# Fitting an antibody Fv to a plasmid stabilization protein

A surface that mixes hydrophobic side chains with charged groups asks two things of a binder: cover the nonpolar area, and give any polar group buried along with it a partner to replace water. That is the problem at this site on a plasmid stabilization system protein from Aquificae.

Target sequence: MYKLLISEVAEKDLEKFSVDERIFIAEKLKYLAENFEVLKRTKKVKKLQGYDNYYRFIISRKIRAIFETEDNKLIILILRVGKRKDIYKDLDL

Starting Fv, heavy and light variable domains: VH: EVQLVQSGAEVKKPGESLKISCKGSGYDLTKYDIAWVRQMPGKGLEWMGMINMVFGVSRYSPSFQGQVTISADKSITTAYLQWSSLKASDTAMYYCARHGKTRGDGKFYWGQGTLVTVSS VL: DIVMTQTPLSSPVTLGQPASISCRSSQSLLNSKGNNLLSWLQQRPGQPPRLLIYKASNRFSGVPDRFSGSGAGTDFTLKISRVEAEDVGVYYCMQLLQLPYTFGGGTKVEIK

This is the structural model for those sequences.
Amino acid sequence: MYKLLISEVAEKDLEKFSVDERIFIAEKLKYLAENFEVLKRTKKVKKLQGYDNYYRFIISRKIRAIFETEDNKLIILILRVGKRKDIYKDLDL
Amino acid sequence: EVQLVQSGAEVKKPGESLKISCKGSGYDLTKYDIAWVRQMPGKGLEWMGMINMVFGVSRYSPSFQGQVTISADKSITTAYLQWSSLKASDTAMYYCARHGKTRGDGKFYWGQGTLVTVSS
Amino acid sequence: DIVMTQTPLSSPVTLGQPASISCRSSQSLLNSKGNNLLSWLQQRPGQPPRLLIYKASNRFSGVPDRFSGSGAGTDFTLKISRVEAEDVGVYYCMQLLQLPYTFGGGTKVEIK
């Protein structure tokens, strides 16, 4: 089971969401950390092409998270949380 | 060829602020992790922390957490190391370094260094 | 934090003779893909460090073949088969397995 950490950047991202949305996102991120090995093999988790350390997690139809893992410490670090339309605009995919 | 160009040497007094820079050239730095490494006079190398240039997420060694700020300006492909209040013990050579395309490849590309001298 | 221990601290060597530098980590540096994430760096006097060896045994581009790395897990060795005057400097091992990344204390190679 992975330990879930939220970066300062992702915490600021979360401030853009309502309280109810933040609760929902937190539940989904906990689910990701508890089930990463299974989710890694599904459409919910995809390794970002051109970036060896980064993954995308589908939280809902409109909400995504970008994260990285630390293999030896079983850590998931959330890098960004945002709307599908916005979260990739700094990436060269 | 990977080239990292750091800002010039600095001579400062205790209590002053400082921001030194590391600029990538000849490639797109915004896709890589940039680290800062300290070398105190006559001493070994110490990893201070790094910034994920893609997302602007900084990570710090516990020894340097809260002591410095690592930041970036992606628009000019530049990473920064910053002190709000310098101490004499901050006198050192500071290197920036770029990780390889993957962390797992073990590669690490060094800038030329910035000497910071802090004395009364 | 992973502690990296280098021996010897100083290695005076006669020109043309071999040198051997040891690095030990406080825990295994083997990752899930079977790679040992240990790098060797050279710092010549007055210069920044440069990469010699990555993933324990892979010679970086432009590094002479007299440099070789070996070892696995917690014990690693850098060998210089025939020391030349340009090899004078300080050598560091560095682990890149987990944050914070850490260095060995350094080994000074000098001509006696």

Binder residues are labelled heavy or light, and numbering is sequential along each chain. Every structure and every change in binding described here is computed, and none is measured. Each round mutates the working design, meaning the best so far. Initially this is the starting Fv, which cannot be placed reliably on the target.

## Round 1: Heavy 31 and light 30

With asparagine in place of heavy Lys31 and tyrosine in place of light Leu30, the binder is expected to bind less tightly. CDR-H1 loses a positive charge while CDR-L1 gains an aromatic ring. Neither version has a dependable pose, so contacts cannot say which mutation matters. Both are dropped.

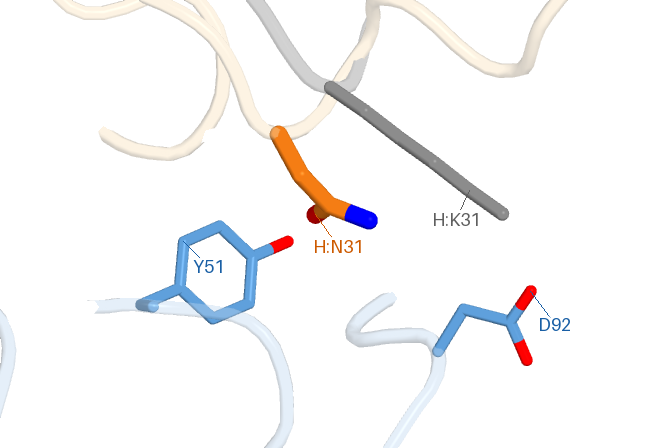
Asparagine in place of heavy Lys31, with the old side chain gray, the new one orange, and target Tyr51 and Asp92 blue. Each close-up shows one of several predicted models, with close polar atoms joined by dashes; the text goes by what most predictions agree on, which may be fewer bonds.

## Round 2: Heavy 55, 56 and 103

Relative to the working design, leucine in place of heavy Phe55, arginine in place of heavy Gly56 and aspartate in place of heavy Arg103 weaken the predicted association. CDR-H2 gives up a ring and a flexible glycine, and a charge in CDR-H3 is reversed. The pose remains uncertain, these effects cannot be separated, and none of the mutations is kept.

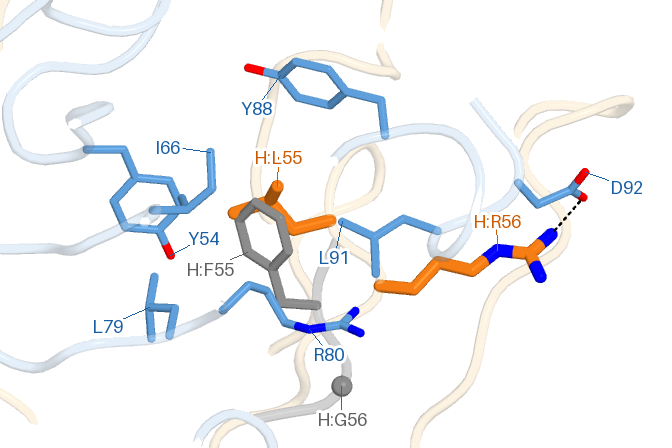
Leucine in place of heavy Phe55 and arginine in place of heavy Gly56, with target residues including Tyr54, Ile66, Leu79 and Leu91.

## Round 3: Heavy 55

With leucine in place of heavy Phe55 as its only mutation, the variant's predicted affinity decreases. Leucine is still hydrophobic, so the size or flat face of phenylalanine probably matters, though there is no trustworthy pose here to confirm it. Phenylalanine stays.

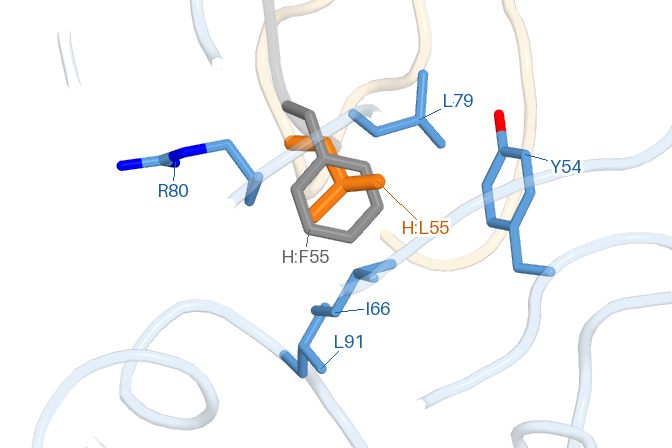
Leucine in place of heavy Phe55, with target Tyr54, Ile66, Leu79, Arg80 and Leu91.

## Round 4: Heavy 104

Serine in place of heavy Gly104 is likely a wash for predicted binding. CDR-H3 appears to tolerate a small hydroxyl-bearing side chain here, but the Fv's placement is unresolved with either residue. The working design retains glycine.

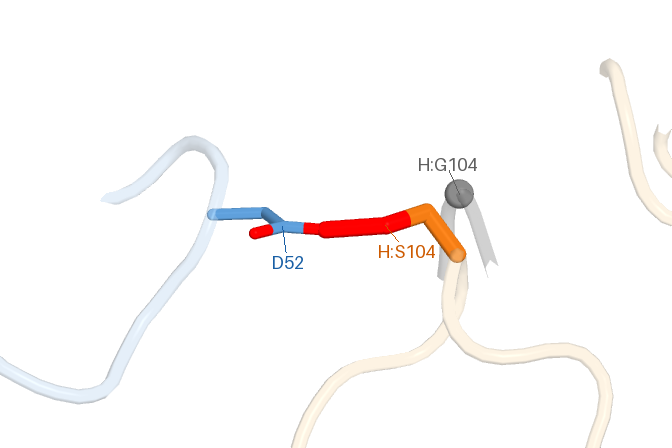
Serine in place of heavy Gly104, with target Asp52.

## Round 5: Heavy 57 and light 98

Two changes are made to the binder: tyrosine in place of heavy Val57 and proline in place of light Gln98. The predicted outcome for binding is a decline. Extra bulk in CDR-H2 or a constrained backbone in CDR-L3 could be responsible, but without a settled pose either is conjecture. Neither is adopted.

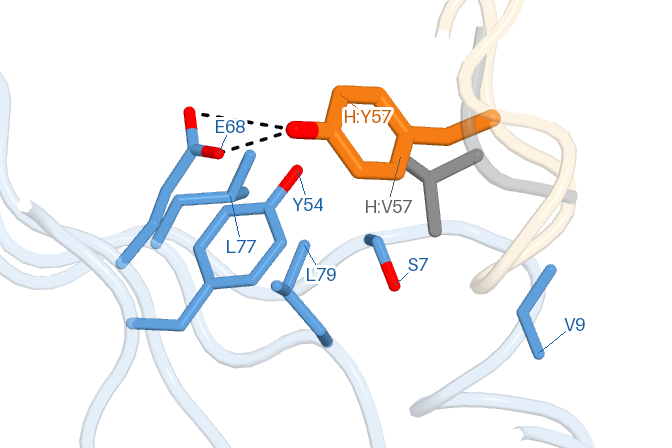
Tyrosine in place of heavy Val57, with target residues including Ser7, Val9, Leu77 and Leu79.

## Round 6: Heavy 55 and 102

According to the structural model, leucine in place of heavy Phe55 together with phenylalanine in place of heavy Thr102 decreases binding. No contacts can be assigned. The leucine is unfavorable alone in round 3, so this says little about an aromatic ring at heavy 102. The pair is discarded.

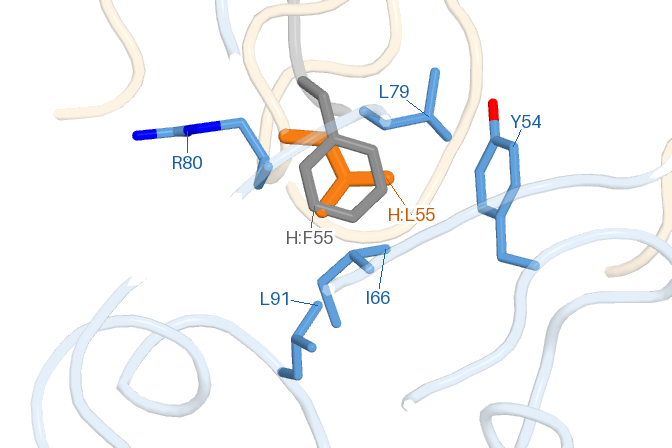
Leucine in place of heavy Phe55, shown with target Tyr54, Ile66, Leu79, Arg80 and Leu91.

## Round 7: Heavy 103

With histidine in place of heavy Arg103, the binder is expected to bind less tightly. Histidine is shorter and mostly uncharged at neutral pH, which suggests that this CDR-H3 position benefits from reach, positive charge or both. The geometry is too uncertain to decide, and arginine stays.

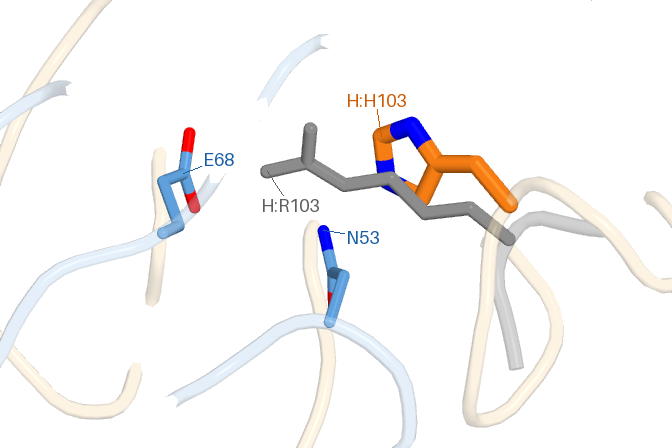
Histidine in place of heavy Arg103, with target Asn53 and Glu68.

## Round 8: Heavy 102

Relative to the working design, lysine in place of heavy Thr102 strengthens the predicted association. The threonine version has no reliable placement, whereas this one settles on the target with heavy Lys102 against target Asp52. A long, positive side chain plausibly suits that acidic loop residue, although the modelled contact is packing and no salt bridge is seen. The mutation enters the working design.

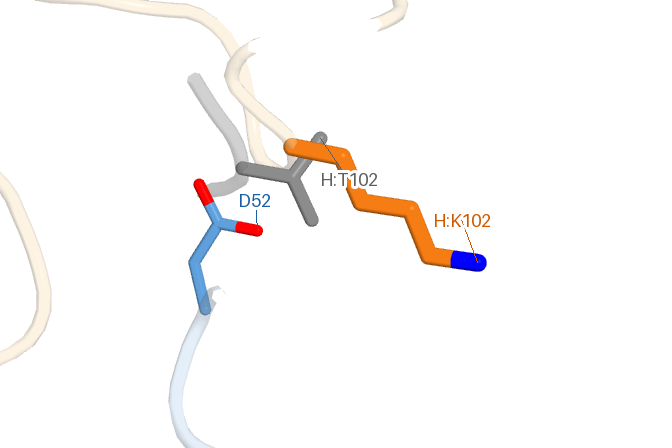
Lysine in place of heavy Thr102, with target Asp52.

## Round 9: Heavy 101 and 104

For the variant with arginine in place of heavy Lys101 and serine in place of heavy Gly104, predicted affinity increases. Heavy Lys101 only grazes target Asp52, while the arginine lies against target Tyr51. The glycine has no consistent partner, while the serine makes both backbone and side-chain hydrogen bonds with target Asp52.

Elsewhere, heavy Lys31 gains a backbone hydrogen bond to target Tyr51, heavy Phe55 reaches target Leu48, and heavy Lys102 meets target Gly50. Serine makes no clear difference in round 4, so either arginine supplies the gain or serine helps only with its new neighbors. Both are carried forward.

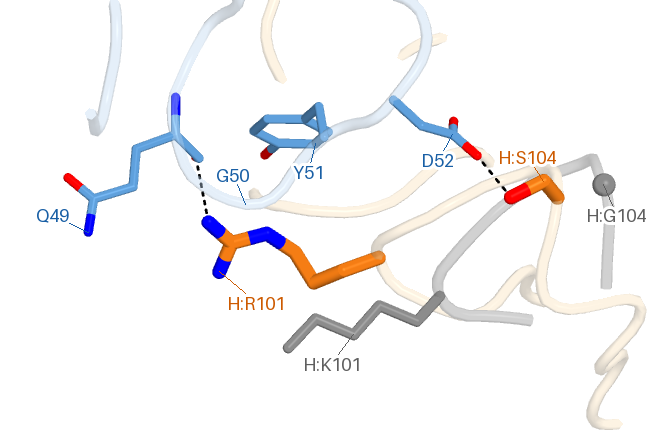
Arginine in place of heavy Lys101 and serine in place of heavy Gly104, with target Gln49, Gly50, Tyr51 and Asp52.

## Round 10: Heavy 52, 57 and 101

Combining tyrosine in place of heavy Asn52, isoleucine in place of heavy Val57 and asparagine in place of heavy Arg101 is predicted to be a large setback. In the working design, heavy Asn52 touches and hydrogen-bonds to target Tyr54, heavy Val57 fits against target Ser7, Val9 and Leu79, and heavy Arg101 rests on target Tyr51.

The variant no longer has a well-defined pose. Enlarging two contact residues may crowd CDR-H2, and shortening the arginine may withdraw support from CDR-H3. All three mutations are rejected.

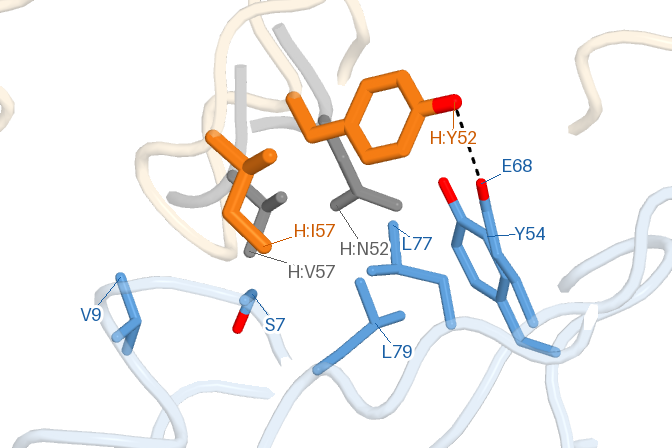
Isoleucine in place of heavy Val57 and tyrosine in place of heavy Asn52, with target residues including Ser7, Val9, Tyr54 and Leu79.

## Round 11: Heavy 59

One change is made: tyrosine in place of heavy Arg59. The computed outcome for binding is a steep decline. This CDR-H2 arginine forms salt bridges with target Glu68 and Glu70 and lies against target Leu77, and with tyrosine the placement becomes unreliable. A ring offers packing surface but no positive charge, so lost charge pairing is the likely cause. Arginine is retained.

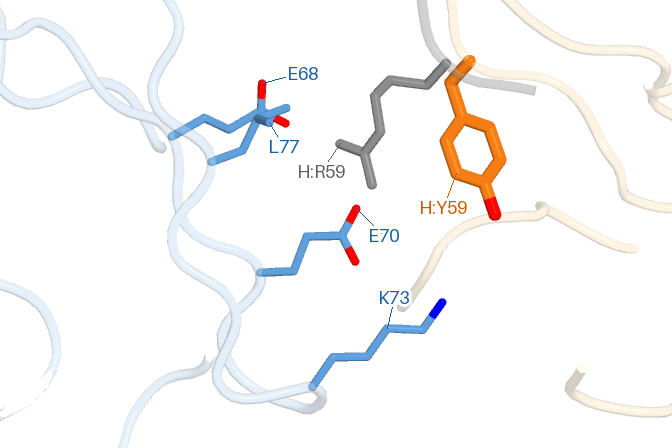
Tyrosine in place of heavy Arg59, with target Glu68, Glu70, Lys73 and Leu77.

## Round 12: Heavy 56 and 59

According to the model, phenylalanine in place of heavy Gly56 with glycine in place of heavy Arg59 greatly decreases binding. Heavy Gly56 only brushes target Val9, whereas heavy Arg59 pairs with the target glutamates, and the variant loses its defined pose. Given round 11, removing the arginine could be enough, which leaves the new ring's effect unknown. Neither mutation is kept.

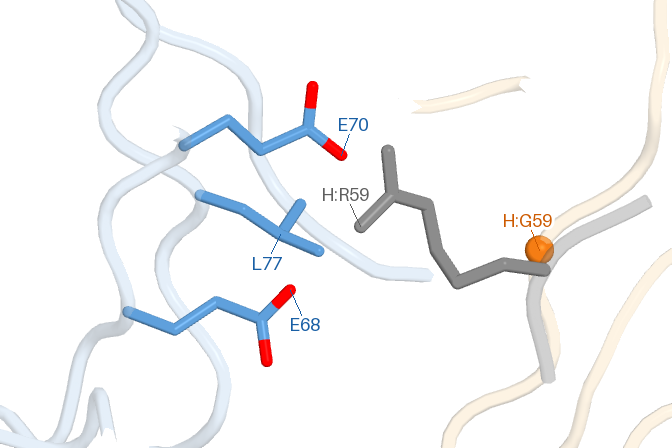
Glycine in place of heavy Arg59, with target Glu68, Glu70 and Leu77.

## Round 13: Heavy 54 and 58

With proline in place of heavy Val54 and proline in place of heavy Ser58, the binder is expected to bind more tightly. Before and after, heavy 54 just skims target Tyr51 and Leu91, and heavy 58 has no stable target contact. Heavy Asp33 gains packing against target Tyr54, while heavy Val57 loses touch with target Ser7.

Direct contacts do not explain the gain. Proline restricts the backbone, so one or both mutations may favor a useful CDR-H2 shape. Both join the working design.

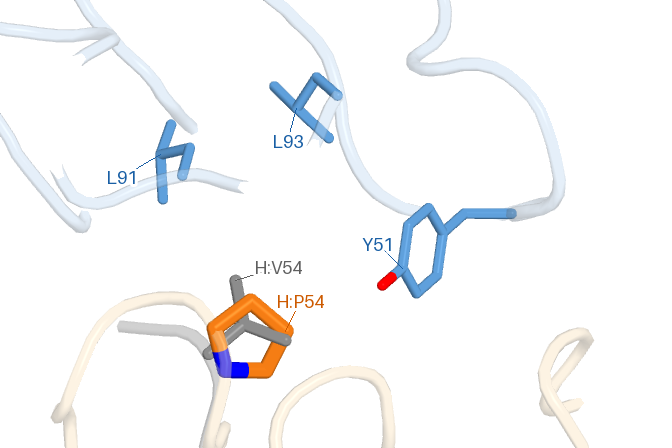
Proline in place of heavy Val54, with target Tyr51, Leu91 and Leu93.

## Round 14: Heavy 34, 107 and 108

Relative to the working design, valine in place of heavy Ile34, leucine in place of heavy Lys107 and glutamine in place of heavy Phe108 strengthen the modelled association. None of these residues, old or new, holds a contact with the target, although heavy Val57 regains target Ser7. The benefit may be indirect, through the positioning of CDR-H1 and CDR-H3, and cannot be assigned to one mutation. All three are carried forward.

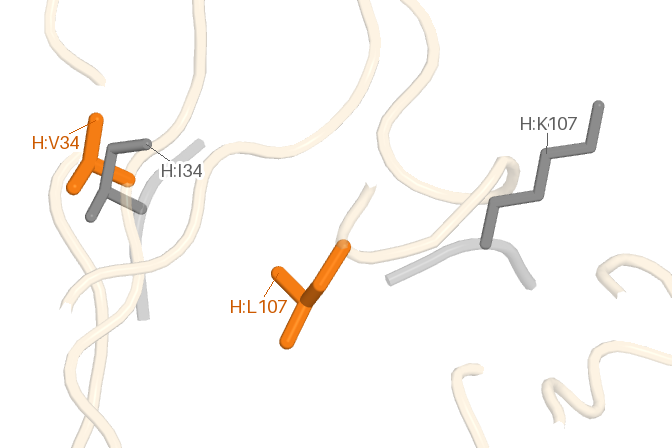
Valine in place of heavy Ile34 and leucine in place of heavy Lys107, with no target residue near enough to draw.

## Round 15: Heavy 50 and 101

For the variant with glycine in place of heavy Met50 and aspartate in place of heavy Arg101, predicted affinity falls sharply. The methionine's marginal contact with target Tyr54 disappears. The arginine hydrogen-bonds to the backbone of target Gln49 and lies along target Gly50 and Tyr51, whereas aspartate scarcely reaches Gly50.

Heavy Lys31 also loses its backbone hydrogen bond to target Tyr51, and heavy Asp33 and Val57 lose packing with target Tyr54 and Ser7, respectively. Closer contact of heavy Pro54 with target Tyr51 and a new salt bridge from heavy Lys74 to target Asp90 do not compensate. A short carboxylate is probably a poor substitute for a long hydrogen-bond donor, though removing methionine may also destabilize the loops. Both mutations are dropped.

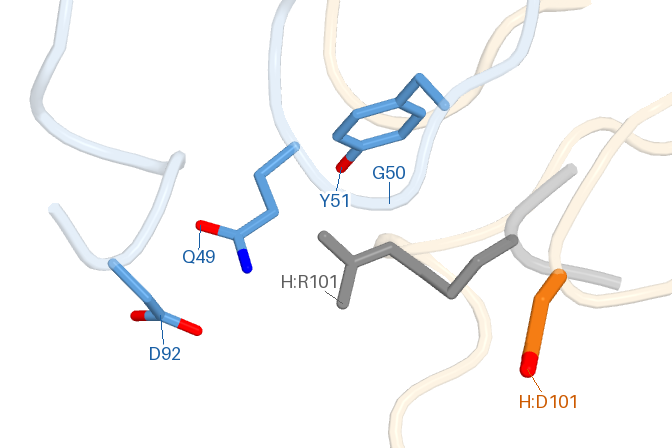
Aspartate in place of heavy Arg101, with target Gln49, Gly50, Tyr51 and Asp92.

## Round 16: Heavy 54

Alanine in place of heavy Pro54 is predicted to be a wash. Alanine keeps the faint contact with target Leu91 and loses the one with target Tyr51, while heavy Lys74 gains packing and a salt bridge with target Asp90. The proline ring seems dispensable, unless that new pairing offsets its loss. The working design keeps proline.

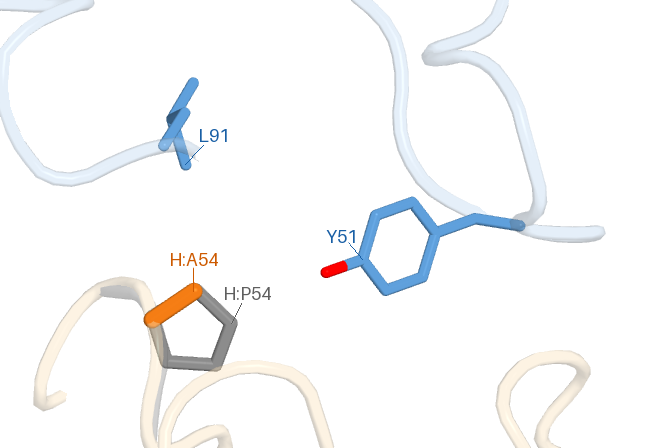
Alanine in place of heavy Pro54, with target Tyr51 and Leu91.

## Round 17: Heavy 52 and light 97

Two changes are made: arginine in place of heavy Asn52 and asparagine in place of light Leu97. The predicted outcome for binding is a decline. The arginine preserves packing with target Tyr54, hydrogen-bonds to the backbone of target Asp52, and meets target Glu68 in a salt bridge. Light 97 trades packing against target Asn72 for a backbone hydrogen bond.

Heavy Met53 adds a backbone hydrogen bond to target Tyr54, heavy Pro54 meets target Asp90, and heavy Arg103 forms a salt bridge with target Asp52. However, heavy Asp33 loses its hydrogen bond and packing with target Tyr54, and heavy Lys31 loses its backbone bond to target Tyr51. The new polar contacts may not repay those losses and the cost of shedding water. Neither mutation is adopted.

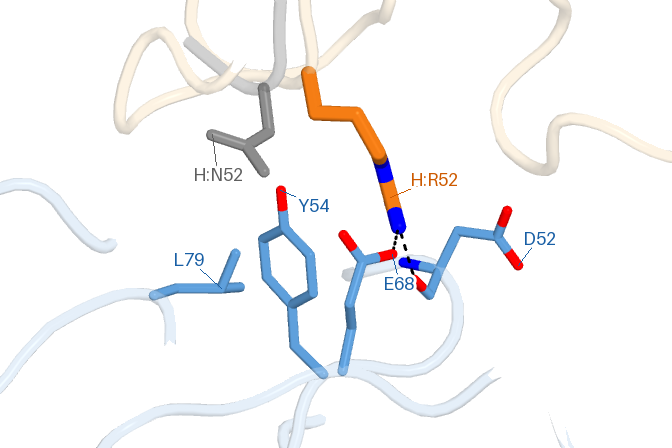
Arginine in place of heavy Asn52, with target Asp52, Tyr54, Glu68 and Leu79.

## The resulting design

The best design overall comes from round 14. It carries heavy Val34, Pro54, Pro58, Arg101, Lys102, Ser104, Leu107 and Gln108 with the original light chain. It is predicted to bind far better than the starting Fv, through a confidently modelled interface.

Final sequence: VH: EVQLVQSGAEVKKPGESLKISCKGSGYDLTKYDVAWVRQMPGKGLEWMGMINMPFGVPRYSPSFQGQVTISADKSITTAYLQWSSLKASDTAMYYCARHGRKRSDGLQYWGQGTLVTVSS VL: DIVMTQTPLSSPVTLGQPASISCRSSQSLLNSKGNNLLSWLQQRPGQPPRLLIYKASNRFSGVPDRFSGSGAGTDFTLKISRVEAEDVGVYYCMQLLQLPYTFGGGTKVEIK

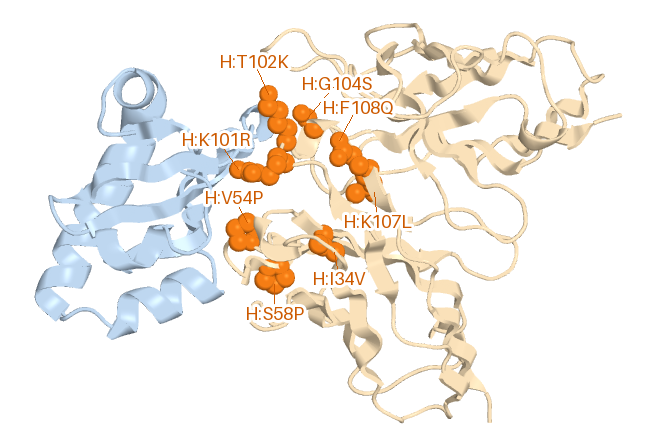
The whole final complex, with the target pale blue, the binder pale orange, and side chains that differ from the start as orange spheres.

## What this target wants from a binder

The predictions favor a CDR-H2 that combines hydrophobic cover with positive charge. Heavy Phe55 sets its ring among target Leu48, Tyr54, Ile66, Leu79, Arg80 and Leu91, the compact heavy Val57 fits alongside, and heavy Arg59 pairs with target Glu68 and Glu70. The short polar heavy Asn52 meets target Tyr54, as does heavy Asp33 from CDR-H1, where heavy Lys31 also forms a salt bridge with target Asp92.

In CDR-H3, they favor long basic side chains: heavy Arg101 and Lys102 along the target loop from Gln49 to Asp52, and heavy Arg103 reaching target Tyr54 and Glu68. The small heavy Ser104 hydrogen-bonds to target Asp52. The light chain has a smaller footprint, with light Leu97, Gln98 and Leu99 at target Asn72 and Lys73. Light Lys33 sits near target Lys47, a possible repulsion that remains untested.

The predictions disfavor leucine at heavy 55, histidine at heavy 103 and, especially, loss of arginine at heavy 59. Short side chains at heavy 101 and larger ones at heavy 52, 56 or 57 also fare poorly, though each is tested only in combination. Additional polar contacts do not guarantee better predicted binding, while mutations with little or no target contact can improve it.